Side-chain changes in a nanobody against a HicA-related protein

The target is a HicA-related toxin-antitoxin protein from Hyphomicrobiales, possibly a single domain of it.

Target sequence: MPLPGEDAGAPVPMSSKRLEKMRTNPRNDWTIEDIVKVCRDLGMNCHRPSSGSHYTVSSGFLVGALTVPYKRPIKPVYIRQLVSLADAHVRASSGGAGE

Starting nanobody: QVQLVESGGGSVQAGGSLRLSCAASGNTSSINSAGWFRQAPGKEREGVAALITLIGSTYYADSVKGRFTVSLDNAKNTVYLQMNSLKPEDTALYYCAAGSKFGADILENEFLFDYWGQGTQVTVSA

The two are predicted to dock like this:
């Protein structure tokens, strides 16, 4: 079983074109599938619980999980929250690269 | 396990102020969000204010915007609710809640909170 923060299945890209589009236009017609793709691109966890109407988005490097109702369209406030979480994930995954 | 203890409730005349405190103890390292809920007799419990430390966001019910402020003292593991310009309709039992999940609907979804205090009474007289 991989250690926390490791993804045995794929190397993590350091960027996501989709995330950058979300940053500049959170009001676009974004879907939960778009969020899943961003998470895959960045090595974040995205999980639908067996019961409930919310996906959870988290990082192996951070405490906490963003919950997103999966009803389309995803409200822009959740897209902005995703962008904030993804930025924190990218910063944490580089481990304070200067040291 | 996390335990939450509210304090600072009491009676005050309309227009007055109170500051509620919620002290957290136990394994608080998993906590990333905290909030305040309130319940008046015969009514459903409703979200009042919340904060999410990971992304630096605060949320307020429309009925309290501009009057209430939620804040956190990390050194004390304590969340505060500053309540100004109190009105009789603010009378309620106020609960502190904490958890690791968040979202823009945090005040509408109690399932996001894993830990709850037992409440502190706020009574606002006309």
């Amino acid at each position: 079983m991989p250690l926390p923060g490791e993804d045995a299945g794929a190397p993590v890209p350091m960027s996501s074109k989709r995330l950058e589009k979300m940053r500049t236009n959170p009001r676009n017609d974004w879907t939960i599938e778009d969020i899943v793709k961003v998470c895959r691109d960045l090595g974040m966890n995205c999980h639908r619980p067996s019961s409930g109407s919310h996906y959870t988005v988290s990082s192996g490097f951070l405490v906490g999980a963003l919950t997103v109702p999966y009803k389309r369209p995803i409200k822009p406030v959740y897209i902005r929250q995703l962008v904030s979480l993804a930025d924190a994930h990218v910063r944490a995954s580089s481990g304070g690269a200067g040291e | 396990q996390v335990q939450l203890v509210e304090s600072g409730g009491g009676s005050v005349q309309a227009g007055g102020s109170l500051r509620l405190s919620c002290a957290a103890s136990g394994n608080t390292s998993s906590i990333n969000s905290a909030g305040w809920f309130r319940q008046a007799p015969g009514k459903e419990r409703e979200g009042v204010a919340a904060l999410i430390t990971l992304i630096g966001s605060t949320y307020y019910a429309d009925s309290v915007k501009g009057r209430f402020t939620v804040s956190l003292d990390n050194a004390k593991n304590t969340v505060y609710l500053q309540m100004n310009s109190l009105k009789p309709e603010d009378t309620a039992l106020y609960y502190c809640a904490a958890g690791s999940k968040f979202g823009a609907d945090i005040l509408e979804n109690e399932f996001l909170f894993d830990y709850w205090g037992q409440g502190t009474q706020v009574t606002v007289s006309a």

The site on the target spans strand residues His54, Leu66 and Thr67, the loop from Leu62 to Ala65, loop residue Lys75, and a helical face bearing Val77, Tyr78, Gln81, Ser84, Leu85 and Ala88. Numbering is sequential along each chain and follows no antibody scheme. Every change is made in the binder. All structures and binding outcomes are computed predictions, untested by experiment.

1. The first mutant carries A104I in CDR3, where Ala104 rests against target Val77 and Tyr78 and makes a backbone hydrogen bond to Gln81. Basically, A104I pushes predicted binding sharply downward, so the starting sequence remains the working design. The mutant cannot be placed reliably, perhaps because branched isoleucine crowds the helix.

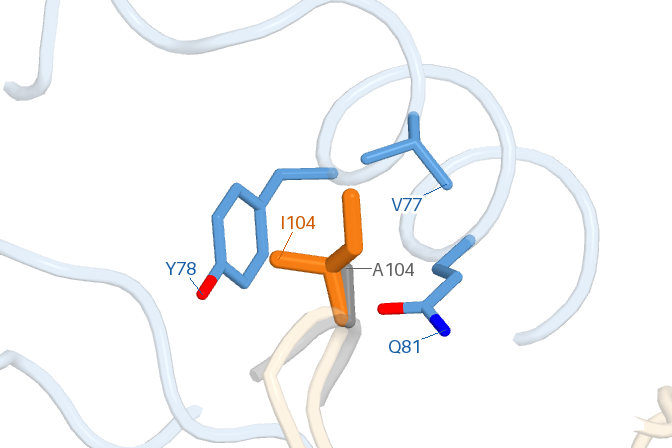
A104I beside target Val77, Tyr78 and Gln81, with the old side chain gray, the new one orange and target residues blue. Each close-up shows one of several predicted models, with close polar atoms joined by dashes; the text counts only contacts that most of the models share.

2. I55S and Y59T in CDR2 accompany S100T in CDR3. Ile55 touches target Gln81 and Ser84, Tyr59 hydrogen-bonds to Gln81, and Ser100 pairs backbones with target Ala65. In the prediction, the trio leaves the nanobody binding far less tightly, and it is dropped. No dependable complex emerges. The shorter CDR2 side chains may fall short of the helix, though no change is tested alone.

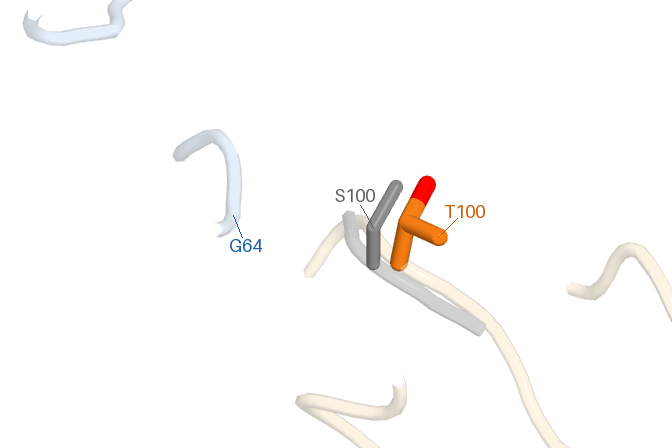
S100T beside target Gly64.

3. D105I replaces a CDR3 aspartate that hydrogen-bonds to target His54 and Tyr78. Compared with the working design, it is predicted to reduce affinity greatly and is discarded. Its contacts are uncertain, but a hydrocarbon side chain cannot accept hydrogen bonds, which plausibly explains the loss.

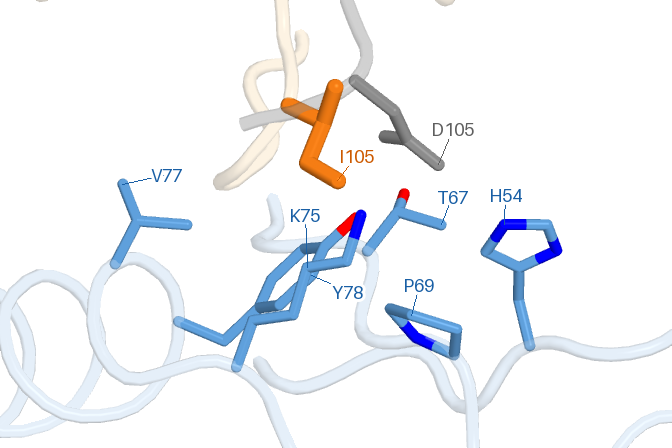
D105I among target His54, Lys75 and Tyr78.

4. L112E puts a charge where CDR3 Leu112 leans on target Thr67. Under L112E, the interface is expected to become weaker, though less drastically than in the preceding mutants, and leucine stays. The binding geometry is unresolved. Glutamate may be a poor partner for the threonine's methyl group.

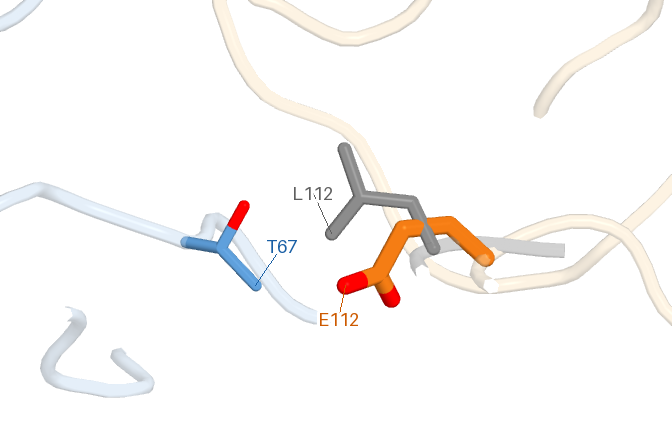
L112E beside target Thr67.

5. D105I returns with I52M in CDR2 and N109D in CDR3. Ile52 grazes target Gln81 and Asn109 grazes target His54, while Asp105 bonds to His54 and Tyr78. The combination pushes modelled binding steeply downward and is set aside. It has no reliable placement, and since D105I is damaging alone, little can be learned about its companions.

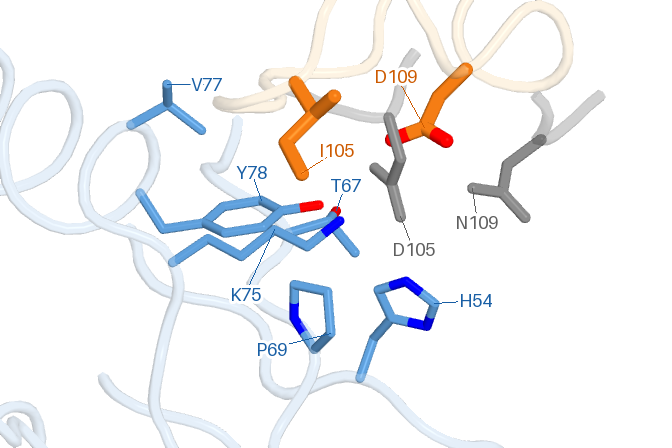
D105I and N109D near target His54, Thr67 and Tyr78.

6. N32L in CDR1 joins L54I and I55H in CDR2. Asn32 touches target Gly64, Leu54 meets target Leu62 and Leu85, and Ile55 lies along the helix. These changes are expected to leave the nanobody binding much less tightly and are not kept. The model settles on no clear arrangement. Polar histidine may pack poorly on the helix, but any of the three could be responsible.

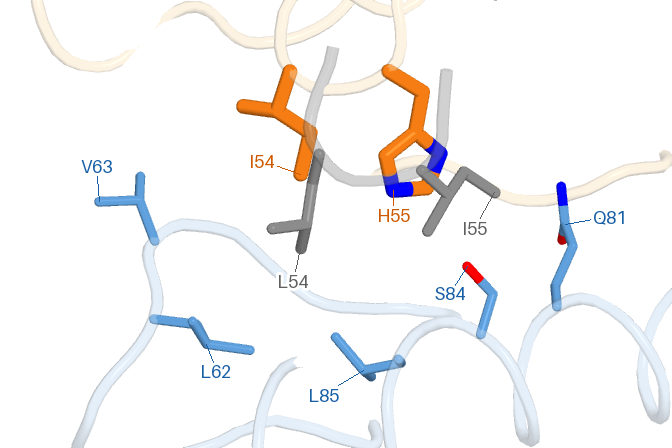
L54I and I55H near target Leu62, Gln81, Ser84 and Leu85.

7. L54M, Y59F and D105S alter the residues touching the target's leucine pair, its Gln81, and its His54 and Tyr78, respectively. This mutant is predicted to lose much affinity, and the working design stands. Its contacts cannot be assigned. Removing both the Tyr59 hydroxyl and the Asp105 carboxylate probably sacrifices hydrogen bonds, although their separate costs are unknown.

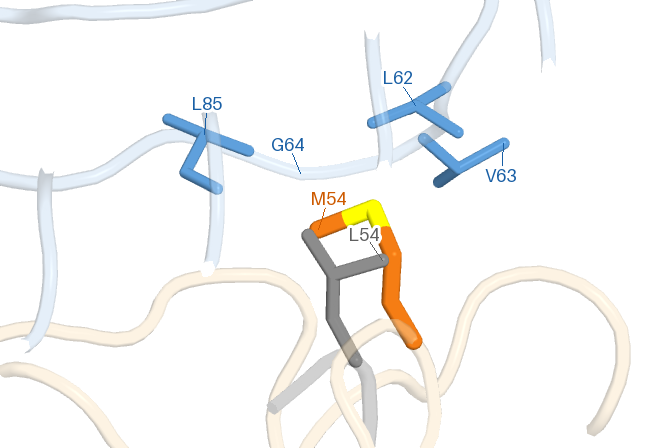
L54M near target Leu62, Gly64 and Leu85.

8. D105Q offers target His54 and Tyr78 an amide in place of the binder's carboxylate. Under D105Q, the computed interface becomes far weaker, so aspartate stays. No trustworthy pose results. With both isoleucine and glutamine disfavored, the position seems to need aspartate's charge, its short reach, or both.

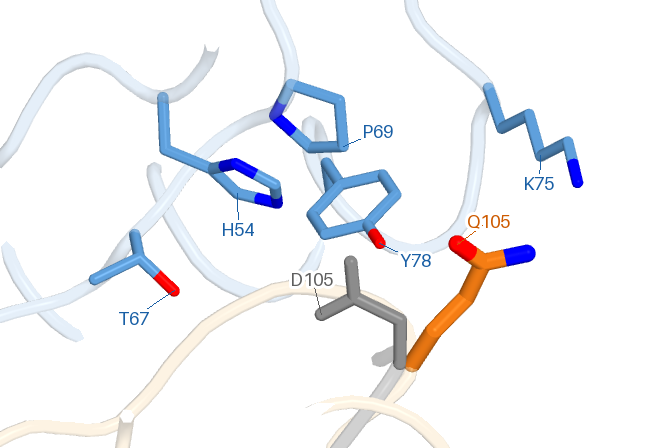
D105Q laid onto the working design's pose, near target His54, Lys75 and Tyr78.

9. N32F places an aromatic ring where Asn32 meets target Gly64. Basically, N32F drives predicted binding far downward and is rejected. The complex is poorly defined. Glycine has no side chain, so the binder probably approaches the target backbone too closely here to fit a ring.

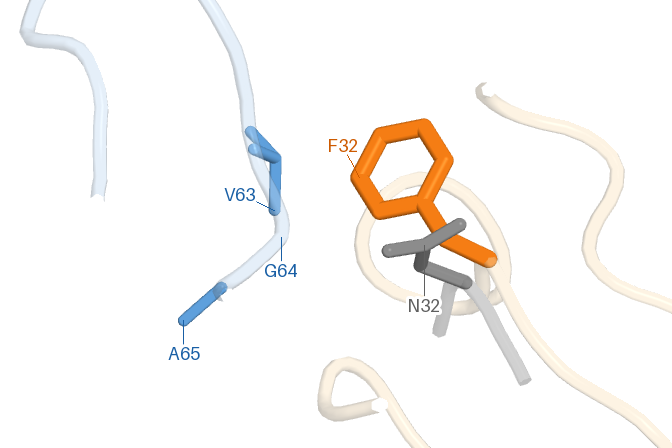
N32F beside target Val63, Gly64 and Ala65.

10. I55V comes with G103R and F111R in CDR3. Ile55 contacts the target helix, Gly103 skims target Leu66, Thr67, Tyr78 and Gln81, and Phe111 rests on target His54. The set is predicted to leave the nanobody binding far less tightly and is abandoned. Its orientation is uncertain. An arginine in glycine's small space is a reasonable suspect, as is the lost aromatic ring.

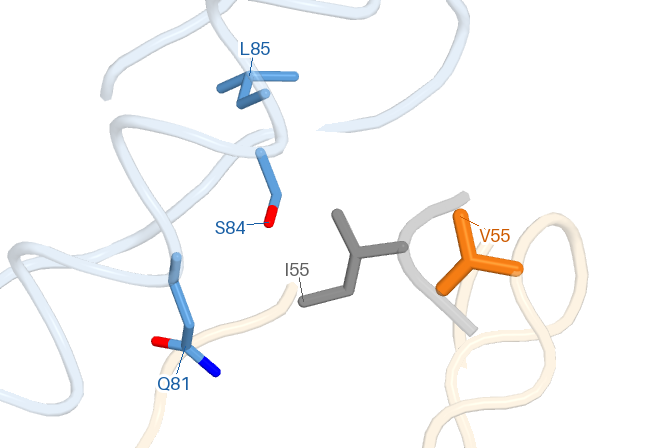
I55V laid onto the working design's pose, near target Gln81, Ser84 and Leu85.

11. L54F, S100V and F102E come together. Leu54 contacts the target leucines and Ser100 the backbone of target Ala65. In CDR3, Phe102 pairs backbones with target Ala65 and Thr67 while packing against Ala65 and Leu66. Compared with the working design, the mutant has greatly reduced predicted affinity and is dropped. No convincing complex is found. Burying glutamate against a nonpolar surface could be costly, though the other changes may contribute.

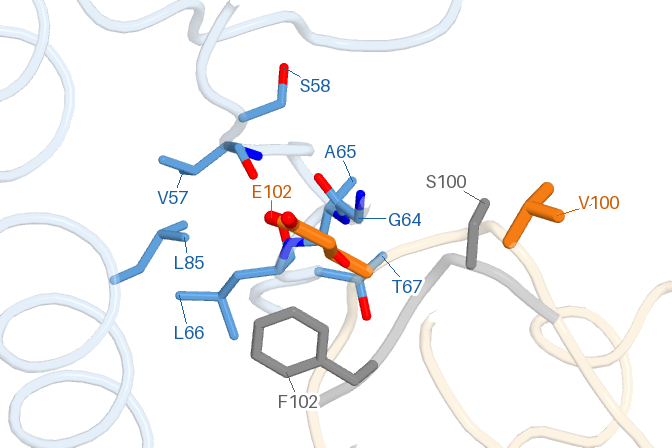
F102E and S100V laid onto the working design's pose, near target Ala65, Leu66 and Thr67.

12. A104P replaces the alanine that touches target Val77 and Tyr78 and bonds through its backbone to Gln81. Under A104P, the interface is predicted to become stronger, and this mutant becomes the working design. Pro104 packs against all three residues, and binder Phe102 now reaches target Leu85. The backbone bond to Gln81 disappears, as does the bond from binder Asp105 to target His54. Proline's compact ring may compensate by stiffening the loop and fitting where isoleucine does not.

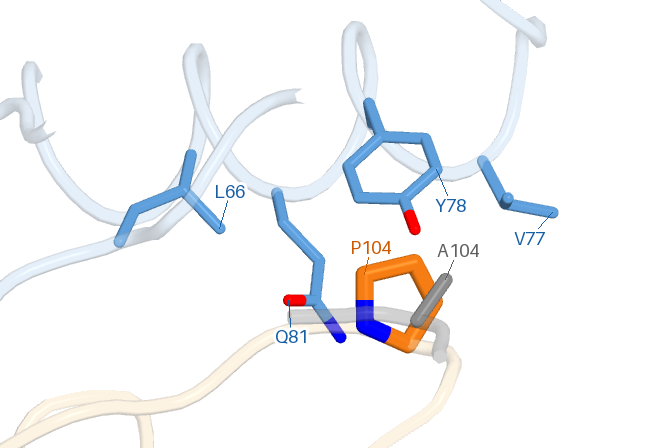
A104P among target Leu66, Val77, Tyr78 and Gln81.

13. I55Y, K101F and P104L introduce bulkier side chains. Ile55 and Pro104 lie against the target helix, and CDR3 Lys101 against target Thr67. Together they push computed binding sharply downward and are discarded. The new contacts are indeterminate. Leucine may crowd the helix as suspected for A104I, but its effect is not isolated.

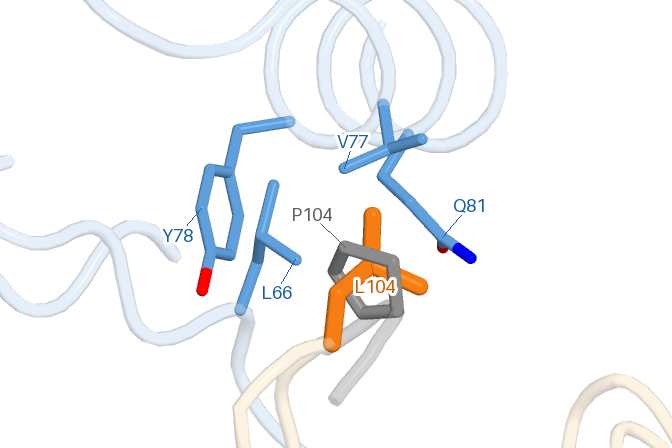
P104L among target Leu66, Val77, Tyr78 and Gln81.

14. N32Y changes an asparagine that now touches both Val63 and Gly64 of the target. As modelled, it leaves the nanobody binding much less tightly and is not adopted. The mutant finds no well-defined position. Tyrosine fares like phenylalanine despite its hydroxyl, which suggests that bulk is the difficulty.

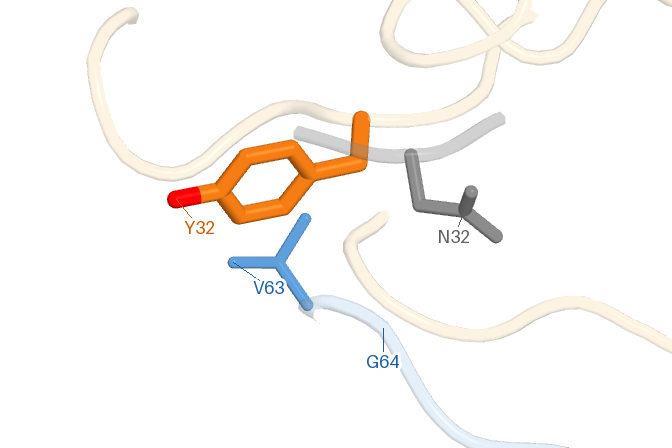
N32Y beside target Val63 and Gly64.

15. S29K in CDR1 accompanies G103S and N109E. Ser29 only brushes target Val63, Gly103 brushes target Leu66 and Gln81, and Asn109 now has no consistent partner. Compared with the working design, the mutant is predicted to enhance affinity greatly, and all three changes are carried forward. Ser103 packs against target Tyr78, Glu109 lightly meets target His54, Thr67 and Tyr78, and Lys29 remains marginal. Binder Phe102 also gains contact with target Gln81. Serine may fill a small gap beside the tyrosine, but the credit belongs to the set.

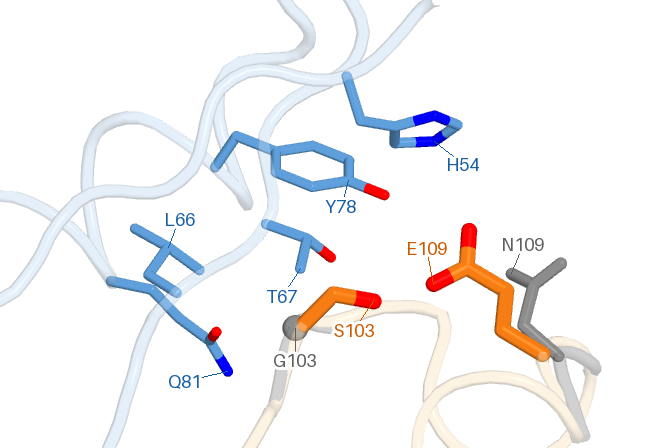
G103S and N109E near target His54, Thr67 and Tyr78.

16. F102T removes the ring from a residue that now contacts target Gly64, Ala65, Leu66, Gln81 and Leu85 and pairs backbones with Ala65 and Thr67. Under F102T, the modelled interface becomes far weaker, so phenylalanine stays. No secure placement is obtained. Threonine could still make backbone bonds, which points to lost packing between the target's strand and helix.

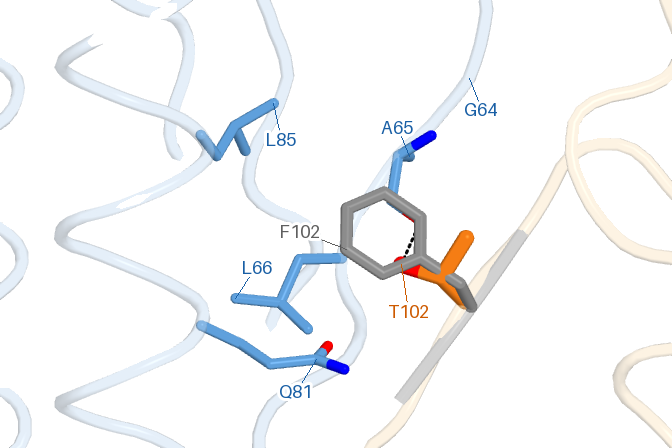
F102T among target Ala65, Leu66, Gln81 and Leu85.

17. N32A, L54V and S100R are combined. Asn32 touches target Val63 and Gly64, Leu54 touches target Leu62, Gly64 and Leu85, and Ser100 pairs backbones with target Ala65. Basically, the changes push predicted binding upward, and they enter the working design. Ala32 keeps only Val63, Val54 keeps only Leu62, and Arg100 preserves the backbone bond, while binder Ile55 gains target Leu85. Smaller side chains may let the loops settle better, but the contacts do not clearly explain the gain.

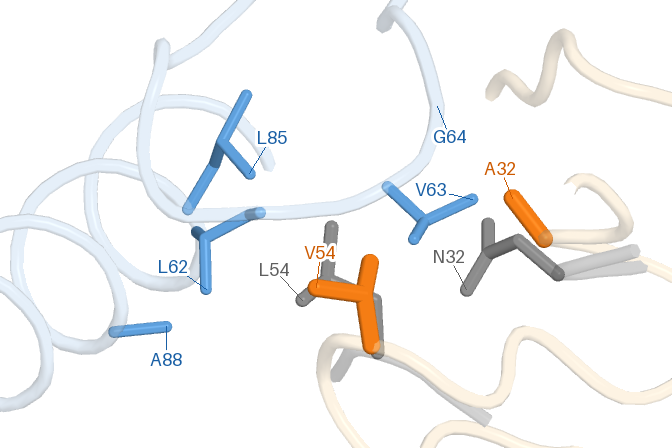
L54V and N32A near target Leu62, Val63, Gly64 and Leu85.

The best design carries S29K, N32A, L54V, S100R, G103S, A104P and N109E. Its interface is modelled with confidence, and its predicted binding is far better than that of the starting nanobody.

Final sequence: QVQLVESGGGSVQAGGSLRLSCAASGNTKSIASAGWFRQAPGKEREGVAALITVIGSTYYADSVKGRFTVSLDNAKNTVYLQMNSLKPEDTALYYCAAGRKFSPDILEEEFLFDYWGQGTQVTVSA

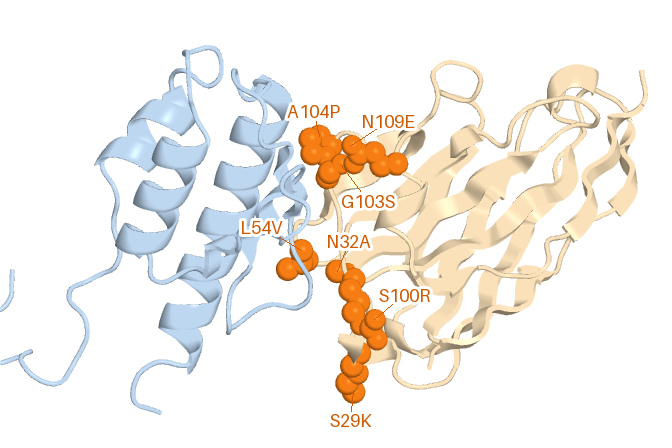
The whole final complex, with the target pale blue, the binder pale orange and side chains that differ from the start as orange spheres.

Against this target, the predictions favor a CDR3 that pairs its backbone with target Ala65 and Thr67 through positions 100 and 102, with phenylalanine at 102 bridging strand and helix. They favor compact residues at 103 and 104, here serine and proline, followed by aspartate at 105. In the final model, binder Ser103, Asp105 and Glu109 all hydrogen-bond to target Tyr78, and Asp105 forms a salt bridge with target Lys75.

Around this core, the favored binder sets small Ala32 and Val54 against the target loop, keeps Ile55 and the hydrogen-bonding Tyr59 on the helix, and covers target His54 with Phe111 and target Thr67 with Lys101 and Leu112. Most of these outer positions are changed only in combination, so their preferences are less certain. The clearest predicted penalties come from aromatic rings at 32, threonine at 102, isoleucine at 104, loss of aspartate at 105 and, less severely, glutamate at 112.